# A nanobody against a DUF2958 domain-containing protein

A tryptophan in a loop marks one end of the site on this DUF2958 domain-containing protein, with other aromatic side chains and several glutamates spread across the rest.

Target sequence, possibly one domain of the protein: MQLITDEIRRQLPPLYTTENTSDPVAWVKYFTPDSSWTWYAAEFDGQDTFFGLVQGLEEELGYFSLAELQQARGPSGLPIERDLHFQPTPLSQLRQRIRT

Starting nanobody: DVQLVESGGGLVQPGGSLRLSCAYSGSTYRIFRMDWYRQAPGKERELVAGIIRKAAGFADSTNYADSVKGRFTISRDSAKNTVYLQMNSLKPEDTAVYYCNAIVRYNSNDVDYWGQGTQVTVSS

This is the structural model for those sequences.
């Protein structure tokens, strides 16, 4: 499955662009079909480096690599997939941590 | 901005161990890489070890100067906003001021932030 397309490259703003945005938008979702890991990308450098929200054992903001996503395999040997039904969504709506 | 504070330095005998800590604060989620450098009197500052968080769920990527491979280990605890340098089998040539460095990545360039340094002295 193709994780990056020309359309996605056009939608994702450059790295650091959303630093002053109170609630950045995630444009693409990647996930493991055989486990519970999810990556939501909000920024991309056009080549390899994403910035966004990562959900797995814990949830955190940070950088992650296109090449590593392409090479990764889950516990049953399945590759990471792109959610083809994902709609652009503010990061605040995607966070799993309890808010008070 | 990113602020860095090193600690854990001191005097140790050859063959001994120390663990350095680097507490970081500010725009911490924009830190792309953390490095340890050292500078001995009269010498240039040199890279000792570096750490980059890979995609979540994968081990961090680390690199080491040849002179410290197998003796030093860099690690991070993101819950504590701290990077560590575990230094084992210390030698007199490891004597230096050790500096923490954080790199924030922008699309066109990286920006460095530095701590104040912590002294490590390895002496009989």
């Amino acid at each position: 499955m193709q994780l990056i397309t020309d359309e996605i490259r056009r939608q994702l703003p450059p790295l650091y662009t959303t630093e002053n945005t109170s609630d950045p938008v995630a444009w693409v979702k990647y996930f493991t079909p055989d486990s519970s890991w999810t990556w939501y990308a909000a920024e991309f450098d056009g080549q390899d480096t994403f910035f966004g929200l990562v959900q797995g054992l814990e949830e955190e903001l940070g950088y992650f690599s296109l090449a590593e996503l392409q090479q990764a395999r889950g516990p049953s040997g399945l590759p990471i997939e792109r959610d083809l039904h994902f709609q652009p969504t503010p990061l605040s709506q995607l966070r799993q941590r309890i808010r008070t | 901005d990113v602020q860095l504070v090193e600690s854990g330095g001191g005097l140790v005998q050859p063959g001994g161990s120390l663990r350095l800590s680097c507490a970081y604060s500010g725009s911490t989620y924009r830190i792309f890489r953390m490095d340890w450098y050292r500078q001995a009197p009269g010498k240039e500052r040199e890279l000792v070890a570096g750490i980059i968080r890979k995609a979540a769920g994968f081990a961090d990527s680390t690199n080491y100067a040849d002179s410290v491979k197998g003796r030093f280990t860099i690690s991070r605890d993101s819950a504590k906003n701290t990077v560590y340098l575990q230094m084992n089998s210390l030698k007199p040539e490891d004597t230096a001021v050790y500096y923490c460095n954080a790199i924030v990545r922008y699309n066109s360039n990286d920006v460095d932030y530095w701590g104040q340094g912590t002294q490590v002295t390895v002496s009989s």

The structures are predictions, and every binding outcome is computed from their interfaces rather than measured. Numbering runs sequentially along each chain and follows no antibody scheme. All replacements are in the binder, and each mutant is compared with the parent, the best design up to that point.

At the start, CDR1 lies by target Glu19, Glu43 and Phe51, CDR2 reaches target Trp37 and Glu68, and CDR3 rests against target Tyr16 and Tyr63.

## A55L, A56G and G57M

Together, A55L, A56G and G57M are expected to help, and this mutant becomes the parent. In CDR2, Ala55 has no consistent contact, whereas Leu55 lies against target Val54, Glu60 and Gly62. Gly56 gives up alanine's packing on target Trp37, but Met57, unlike the glycine it replaces, settles against Trp37 and Trp39. Binder Phe58 also reaches target Leu69. Covering more nonpolar surface probably accounts for the gain, though the replacements cannot be credited separately.

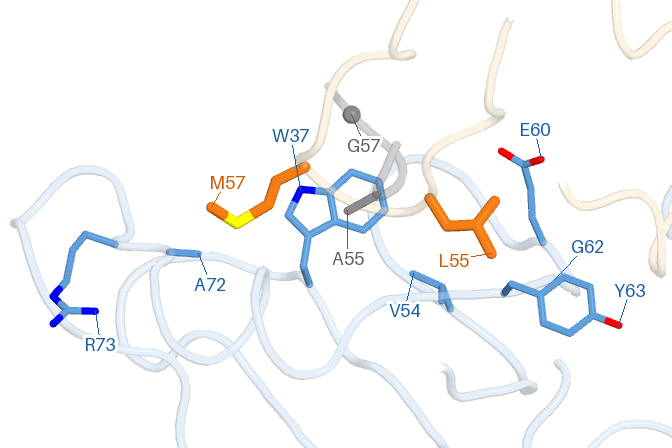
A55L and G57M near target Trp37, Val54, Glu60 and Gly62, with the old binder laid onto the new pose, old side chains gray, new ones orange and target residues blue. In every panel, a dashed line is a polar contact in that particular model; the description keeps to bonds found in a majority of the models.

## Y29S and N107K

Pairing Y29S with N107K is expected to help, and both are carried forward. In CDR1, Ser29 keeps tyrosine's contact with target Phe51 and Leu61 but loses its hydrogen bond to Glu19. In CDR3, Lys107 leaves asparagine's place by target Pro14 and Asp45, lies along Tyr16 and forms a backbone hydrogen bond with Glu19. Binder Arg30 trades a salt bridge with target Glu19 for a hydrogen bond to Thr18. The smaller residue at 29 may let the loops arrange themselves better around this glutamate.

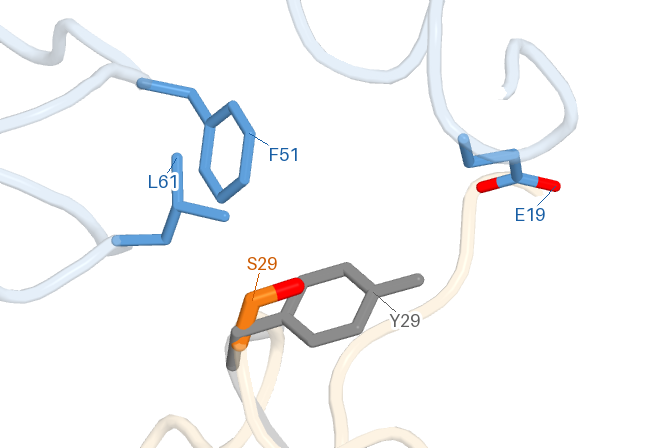
Y29S beside target Glu19, Phe51 and Leu61.

## R30G and G56T

R30G with G56T is expected to hurt badly. The parent's Arg30, in CDR1, forms a salt bridge with target Glu43, hydrogen-bonds to Thr18 and packs against Glu19, Phe51 and Tyr63. Glycine merely grazes Tyr63. Thr56 adds a hydrogen bond to target Glu68, but binder Phe58 loses Trp39 and Leu69 of the target. Either loop could be responsible for the damage.

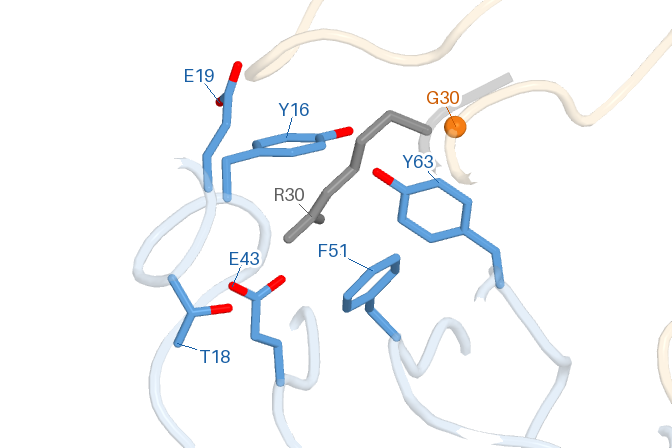
R30G among target Thr18, Glu43, Phe51 and Tyr63.

## R30S, R53L and G56N

A large loss is expected from R30S, R53L and G56N. No reliable pose emerges, so only the parent's contacts offer clues. There, Arg53 of CDR2 pairs with target Glu60 and hydrogen-bonds to the backbone of Leu61, neither of which a leucine side chain can do. Serine is likewise a poor substitute for the reach and charge of binder Arg30, and Asn56 adds bulk where glycine only brushes the target.

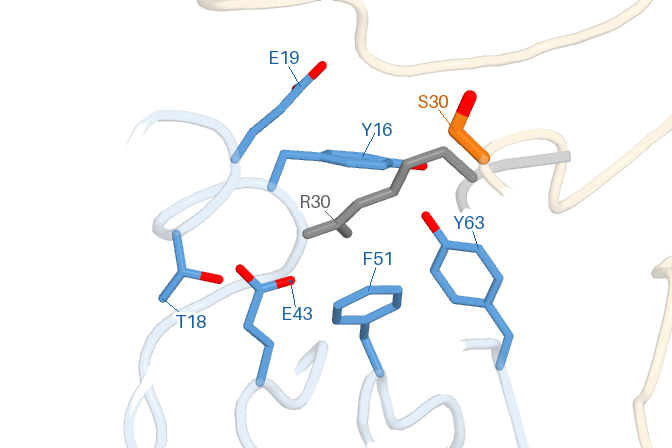
R30S with target Thr18, Glu43, Phe51 and Tyr63.

## R30A, R105G and K107R

The mutant carrying R30A, R105G and K107R is expected to fare far worse, and its placement on the target is uncertain. Alanine cannot pair with target Glu43. In the parent's CDR3, Arg105 packs against target Tyr16 and makes a backbone hydrogen bond with Tyr63; glycine removes the packing side chain and may loosen the loop. Arg107 preserves lysine's charge, but its own effect is hidden.

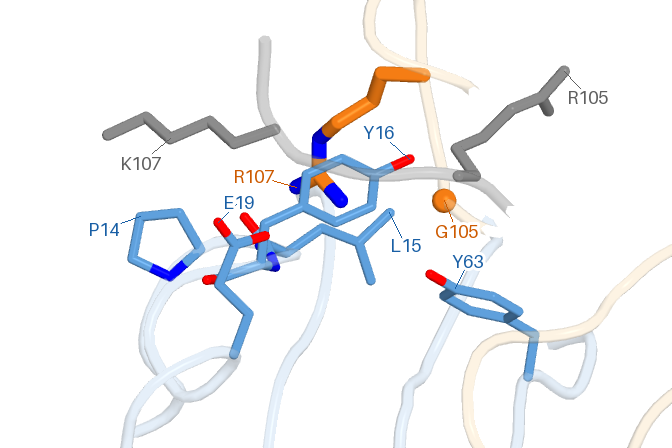
K107R and R105G near target Tyr16, Glu19 and Tyr63, with the mutant laid onto the parent's pose.

## K54S and G56V

Combining K54S and G56V is expected to do substantial harm. Ser54 offers only a hydrogen bond to target Glu68, where lysine packs and forms a salt bridge. Val56 gains contact with target Trp39, Glu68 and Leu69, yet binder Met57 loses Trp39, and binder Arg53 and Arg30 lose their hydrogen bonds. A branched side chain at 56 may displace its neighbors, compounding the lost charge.

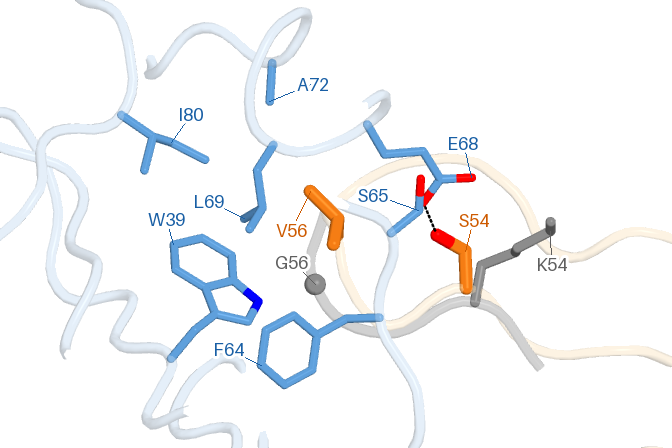
G56V and K54S by target Trp39, Glu68 and Leu69, with the old binder laid onto the new pose.

## S29W, R53K and K107N

S29W, R53K and K107N are expected to hurt. Trp29 hydrogen-bonds to target Glu19 much as the original tyrosine does, while Asn107 leaves Tyr16 and Glu19 for Pro14 and Asp45. This region thus reverts toward its starting arrangement. Lys53 retains the salt bridge with target Glu60 but lacks arginine's hydrogen bond to the Leu61 backbone, which may add to the cost.

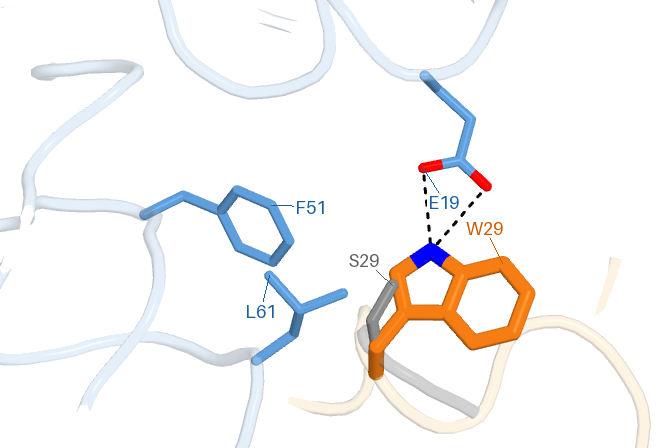
S29W beside target Glu19, Phe51 and Leu61.

## R30A and G56R

With R30A and G56R, binding is expected to suffer greatly, and no trustworthy pose results. Alanine cannot supply the polar contacts that binder Arg30 makes with target Thr18 and Glu43. Arg56 preserves the binder's net charge but puts it in another loop, suggesting that placement matters more than the total. It may also crowd target Trp37 and Trp39.

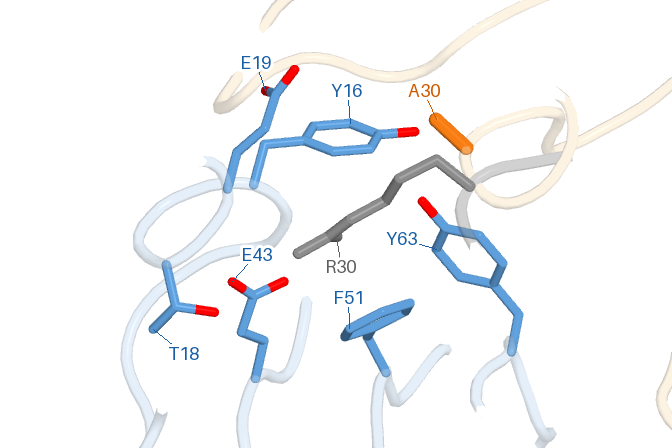
R30A among target Thr18, Glu43, Phe51 and Tyr63.

## T28I and N109G

T28I plus N109G is expected to help, giving a new parent. Neither position, 28 in CDR1 or 109 in CDR3, contacts the target consistently before or after. Elsewhere, binder Tyr106 takes over from Arg30 in packing on target Glu19, and framework Asp77 sits less close to the like-charged target Glu58. An effect on loop shape is possible, but the contacts offer no clear explanation.

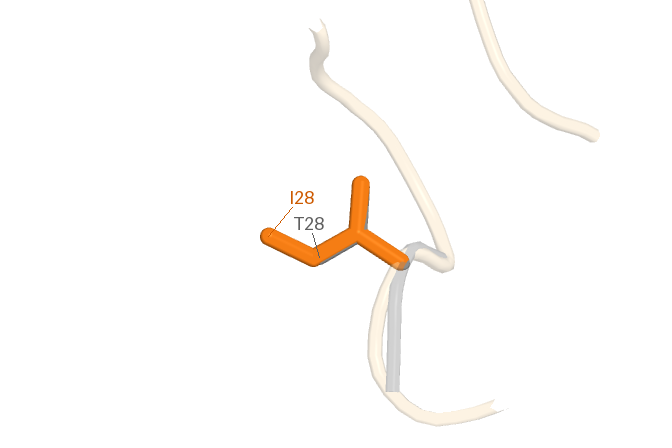
T28I, with no target residue near enough to draw.

## D110E and V111H

D110E and V111H are expected to make little difference, so the parent stays. These CDR3 positions make no lasting contact with the target in either design, which fits their tolerance of a longer acid and a more polar side chain.

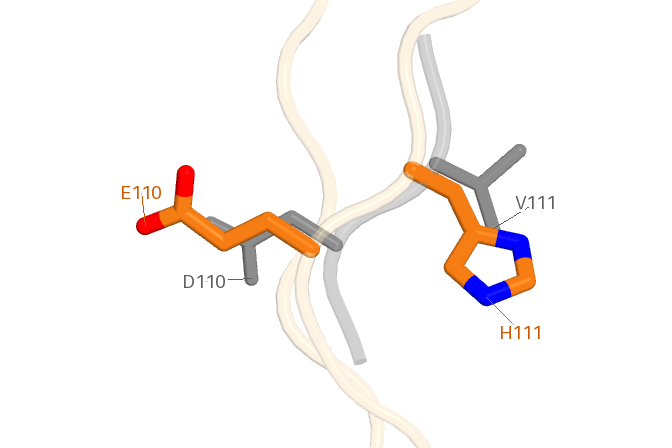
D110E and V111H, with no target residue within drawing range.

## I103K, Y106R and V111H

A gain is expected from I103K, Y106R and V111H, and all are kept. Lys103 and His111, like their predecessors in CDR3, have no steady contact. Arg106 only skims target Tyr16 and Glu19, whereas tyrosine packs on Glu19, and binder Arg105 now rests against target Tyr63. Extra positive charge may suit this acidic surface, although neither new basic residue forms a salt bridge.

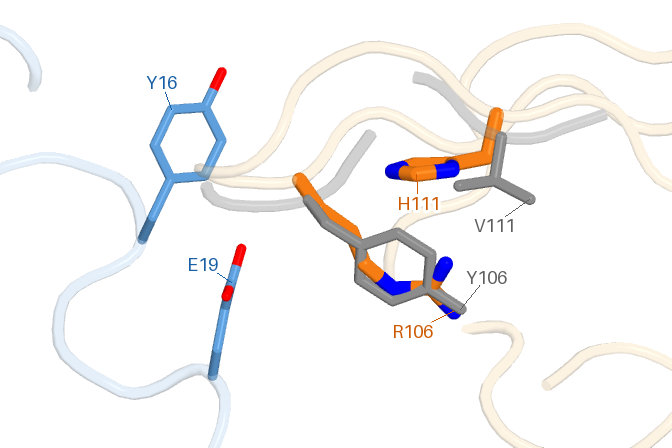
Y106R and V111H, shown with target Tyr16 and Glu19.

## R53S, K54R and L55F

Changing CDR2 by R53S, K54R and L55F is expected to hurt severely. Arg54 keeps the salt bridge with target Glu68, though not lysine's packing, and Phe55 covers the same target residues as leucine. Ser53, however, loses hold of target Glu60 and Leu61, making it the likeliest cause. Framework Ser78 also loses its hydrogen bond to target Glu58.

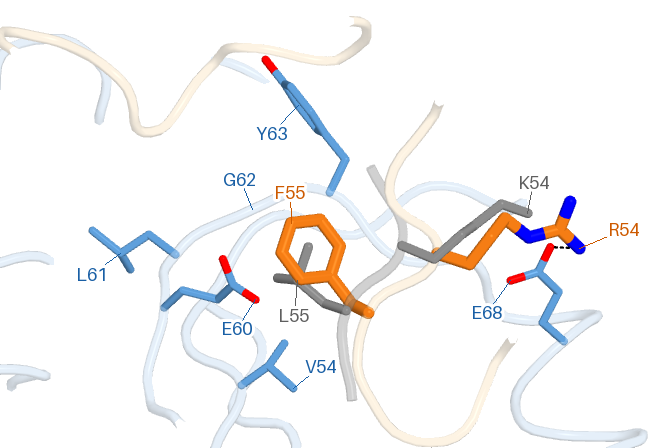
L55F and K54R by target Val54, Glu60, Gly62 and Glu68.

## S29R and R30P

S29R with R30P is expected to be much worse than the parent. Arg29 takes over the salt bridge with target Glu43 and hydrogen-bonds to Tyr63, while Pro30 packs against Phe51 and Leu61 through Tyr63. The hydrogen bond to target Thr18 disappears, as does the backbone bond between binder Arg105 and target Tyr63. Supplying the charge from next door seems insufficient, and proline may also distort CDR1.

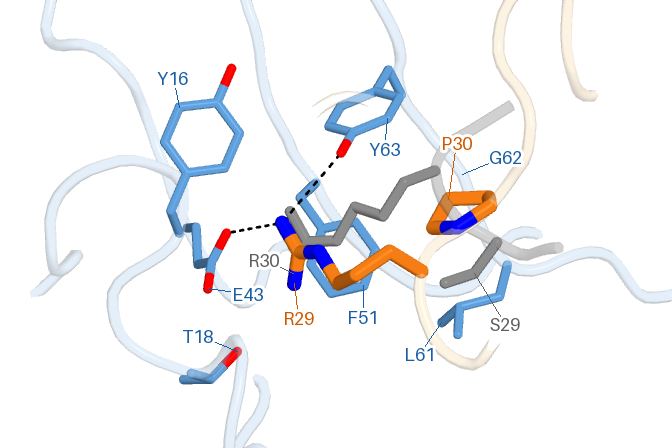
R30P and S29R among target Thr18, Glu43, Phe51 and Tyr63.

## R33E, M57I and R106K

No real change is expected from R33E, M57I and R106K, and they are not retained. Position 33 in CDR1 has no regular contact with either charge. Ile57 still covers target Trp37 and Trp39, though it misses methionine's contact with Ala72, and Lys106 packs on target Glu19. Preserving hydrophobicity at 57 and positive charge at 106 appears sufficient.

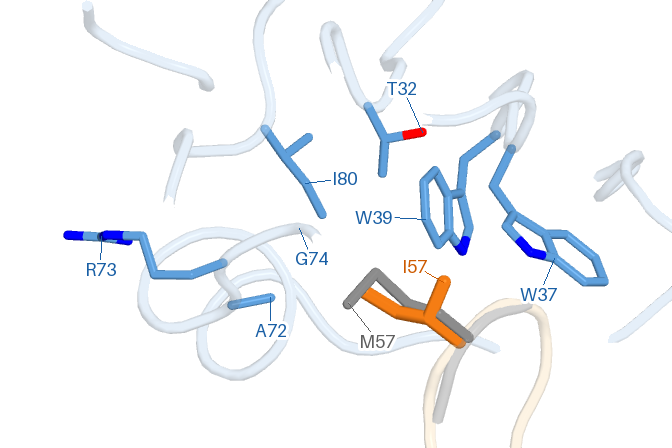
M57I beside target Trp37, Trp39 and Ala72.

## R53E and F58E

R53E and F58E are expected to hurt a great deal. Binder Glu53 faces target Glu60, turning a salt bridge into likely repulsion. Binder Glu58 similarly sits near target Glu68 and abandons phenylalanine's packing on Trp39, Leu69 and Ala72. Both acids look ill suited to their surroundings.

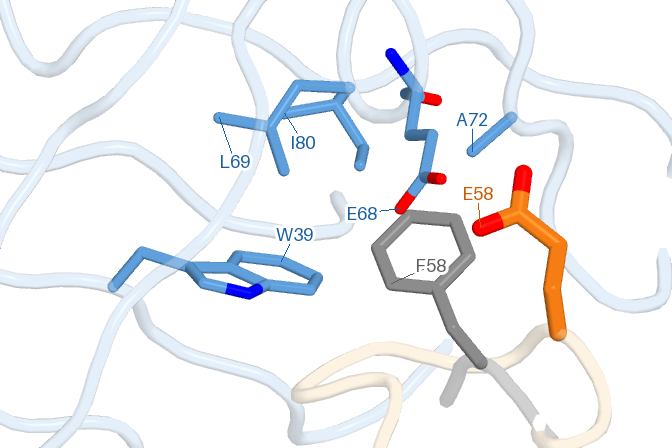
F58E with target Trp39, Glu68, Leu69 and Ala72.

## R30W and F32W

Introducing R30W and F32W into CDR1 is expected to hurt. Trp30 packs against target Glu19, Phe51 and Tyr63 but forfeits the polar contacts with Thr18 and Glu43. Trp32, like phenylalanine, hardly reaches target Tyr63. Retained packing, along with a new salt bridge from binder Arg106 to target Glu19, may explain why the loss is milder than in the other mutants lacking Arg30.

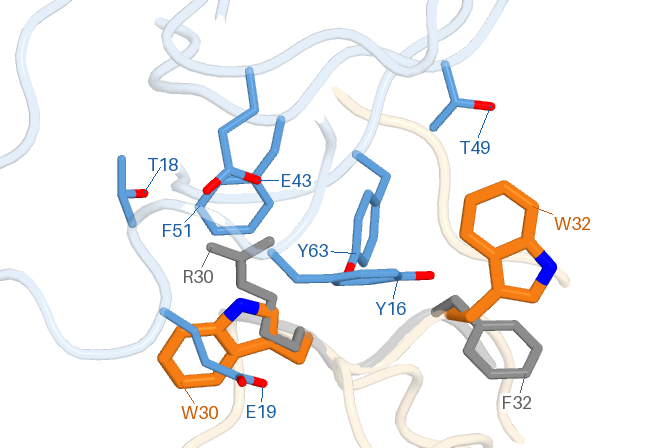
R30W and F32W near target Thr18, Glu19, Glu43, Phe51 and Tyr63.

## R53Q, L55H and K107L

R53Q, L55H and K107L together are expected to hurt heavily. His55 keeps leucine's packing and adds a hydrogen bond to target Glu60. Leu107 preserves lysine's contacts with target Tyr16 and Glu19, though not its charge. Gln53 loses arginine's grip on target Glu60 and Leu61, which is probably the main cost.

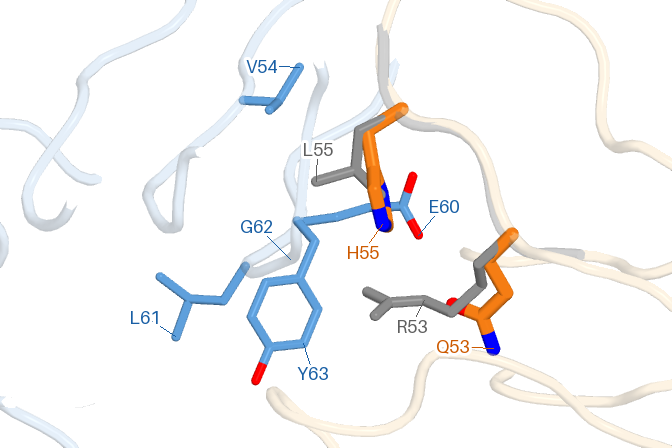
L55H and R53Q by target Val54, Glu60, Leu61 and Gly62.

## The resulting design

The best design carries T28I, Y29S, A55L, A56G, G57M, I103K, Y106R, N107K, N109G and V111H. It is predicted to bind far better than the starting nanobody, and its interface is modelled with confidence.

Final sequence: DVQLVESGGGLVQPGGSLRLSCAYSGSISRIFRMDWYRQAPGKERELVAGIIRKLGMFADSTNYADSVKGRFTISRDSAKNTVYLQMNSLKPEDTAVYYCNAKVRRKSGDHDYWGQGTQVTVSS

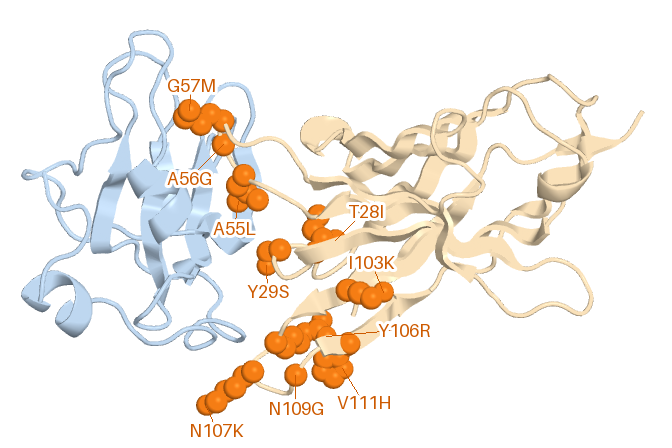
The final complex, with the target pale blue, the binder pale orange and side chains that differ from the start as orange spheres.

## What this target wants from a binder

The predictions favor positive side chains placed at particular target glutamates: binder Arg30 at Glu43, Arg53 at Glu60 and Lys54 at Glu68. Arginine seems especially suited to 30 and 53, where it also hydrogen-bonds to target Thr18 and the Leu61 backbone, respectively. Every mutant replacing either is predicted to bind worse, although each carries other replacements too. Framework Arg76 also pairs with target Glu60.

They also favor a hydrophobic CDR2, with Leu55 against target Val54, methionine or isoleucine at 57 over target Trp37 and Trp39, and Phe58 against target Trp39, Leu69 and Ala72. In the other loops, the preferred arrangement has a small residue at 29, with the long side chains of Arg105 and Lys107 along target Tyr16. Binder positions 33, 110 and 111 appear tolerant.

The models argue against acids at binder positions 53 and 58, and against shifting Arg30's charge elsewhere. Bulk at 56 is also best avoided, with the caveat that every mutant enlarging that glycine loses a basic residue as well.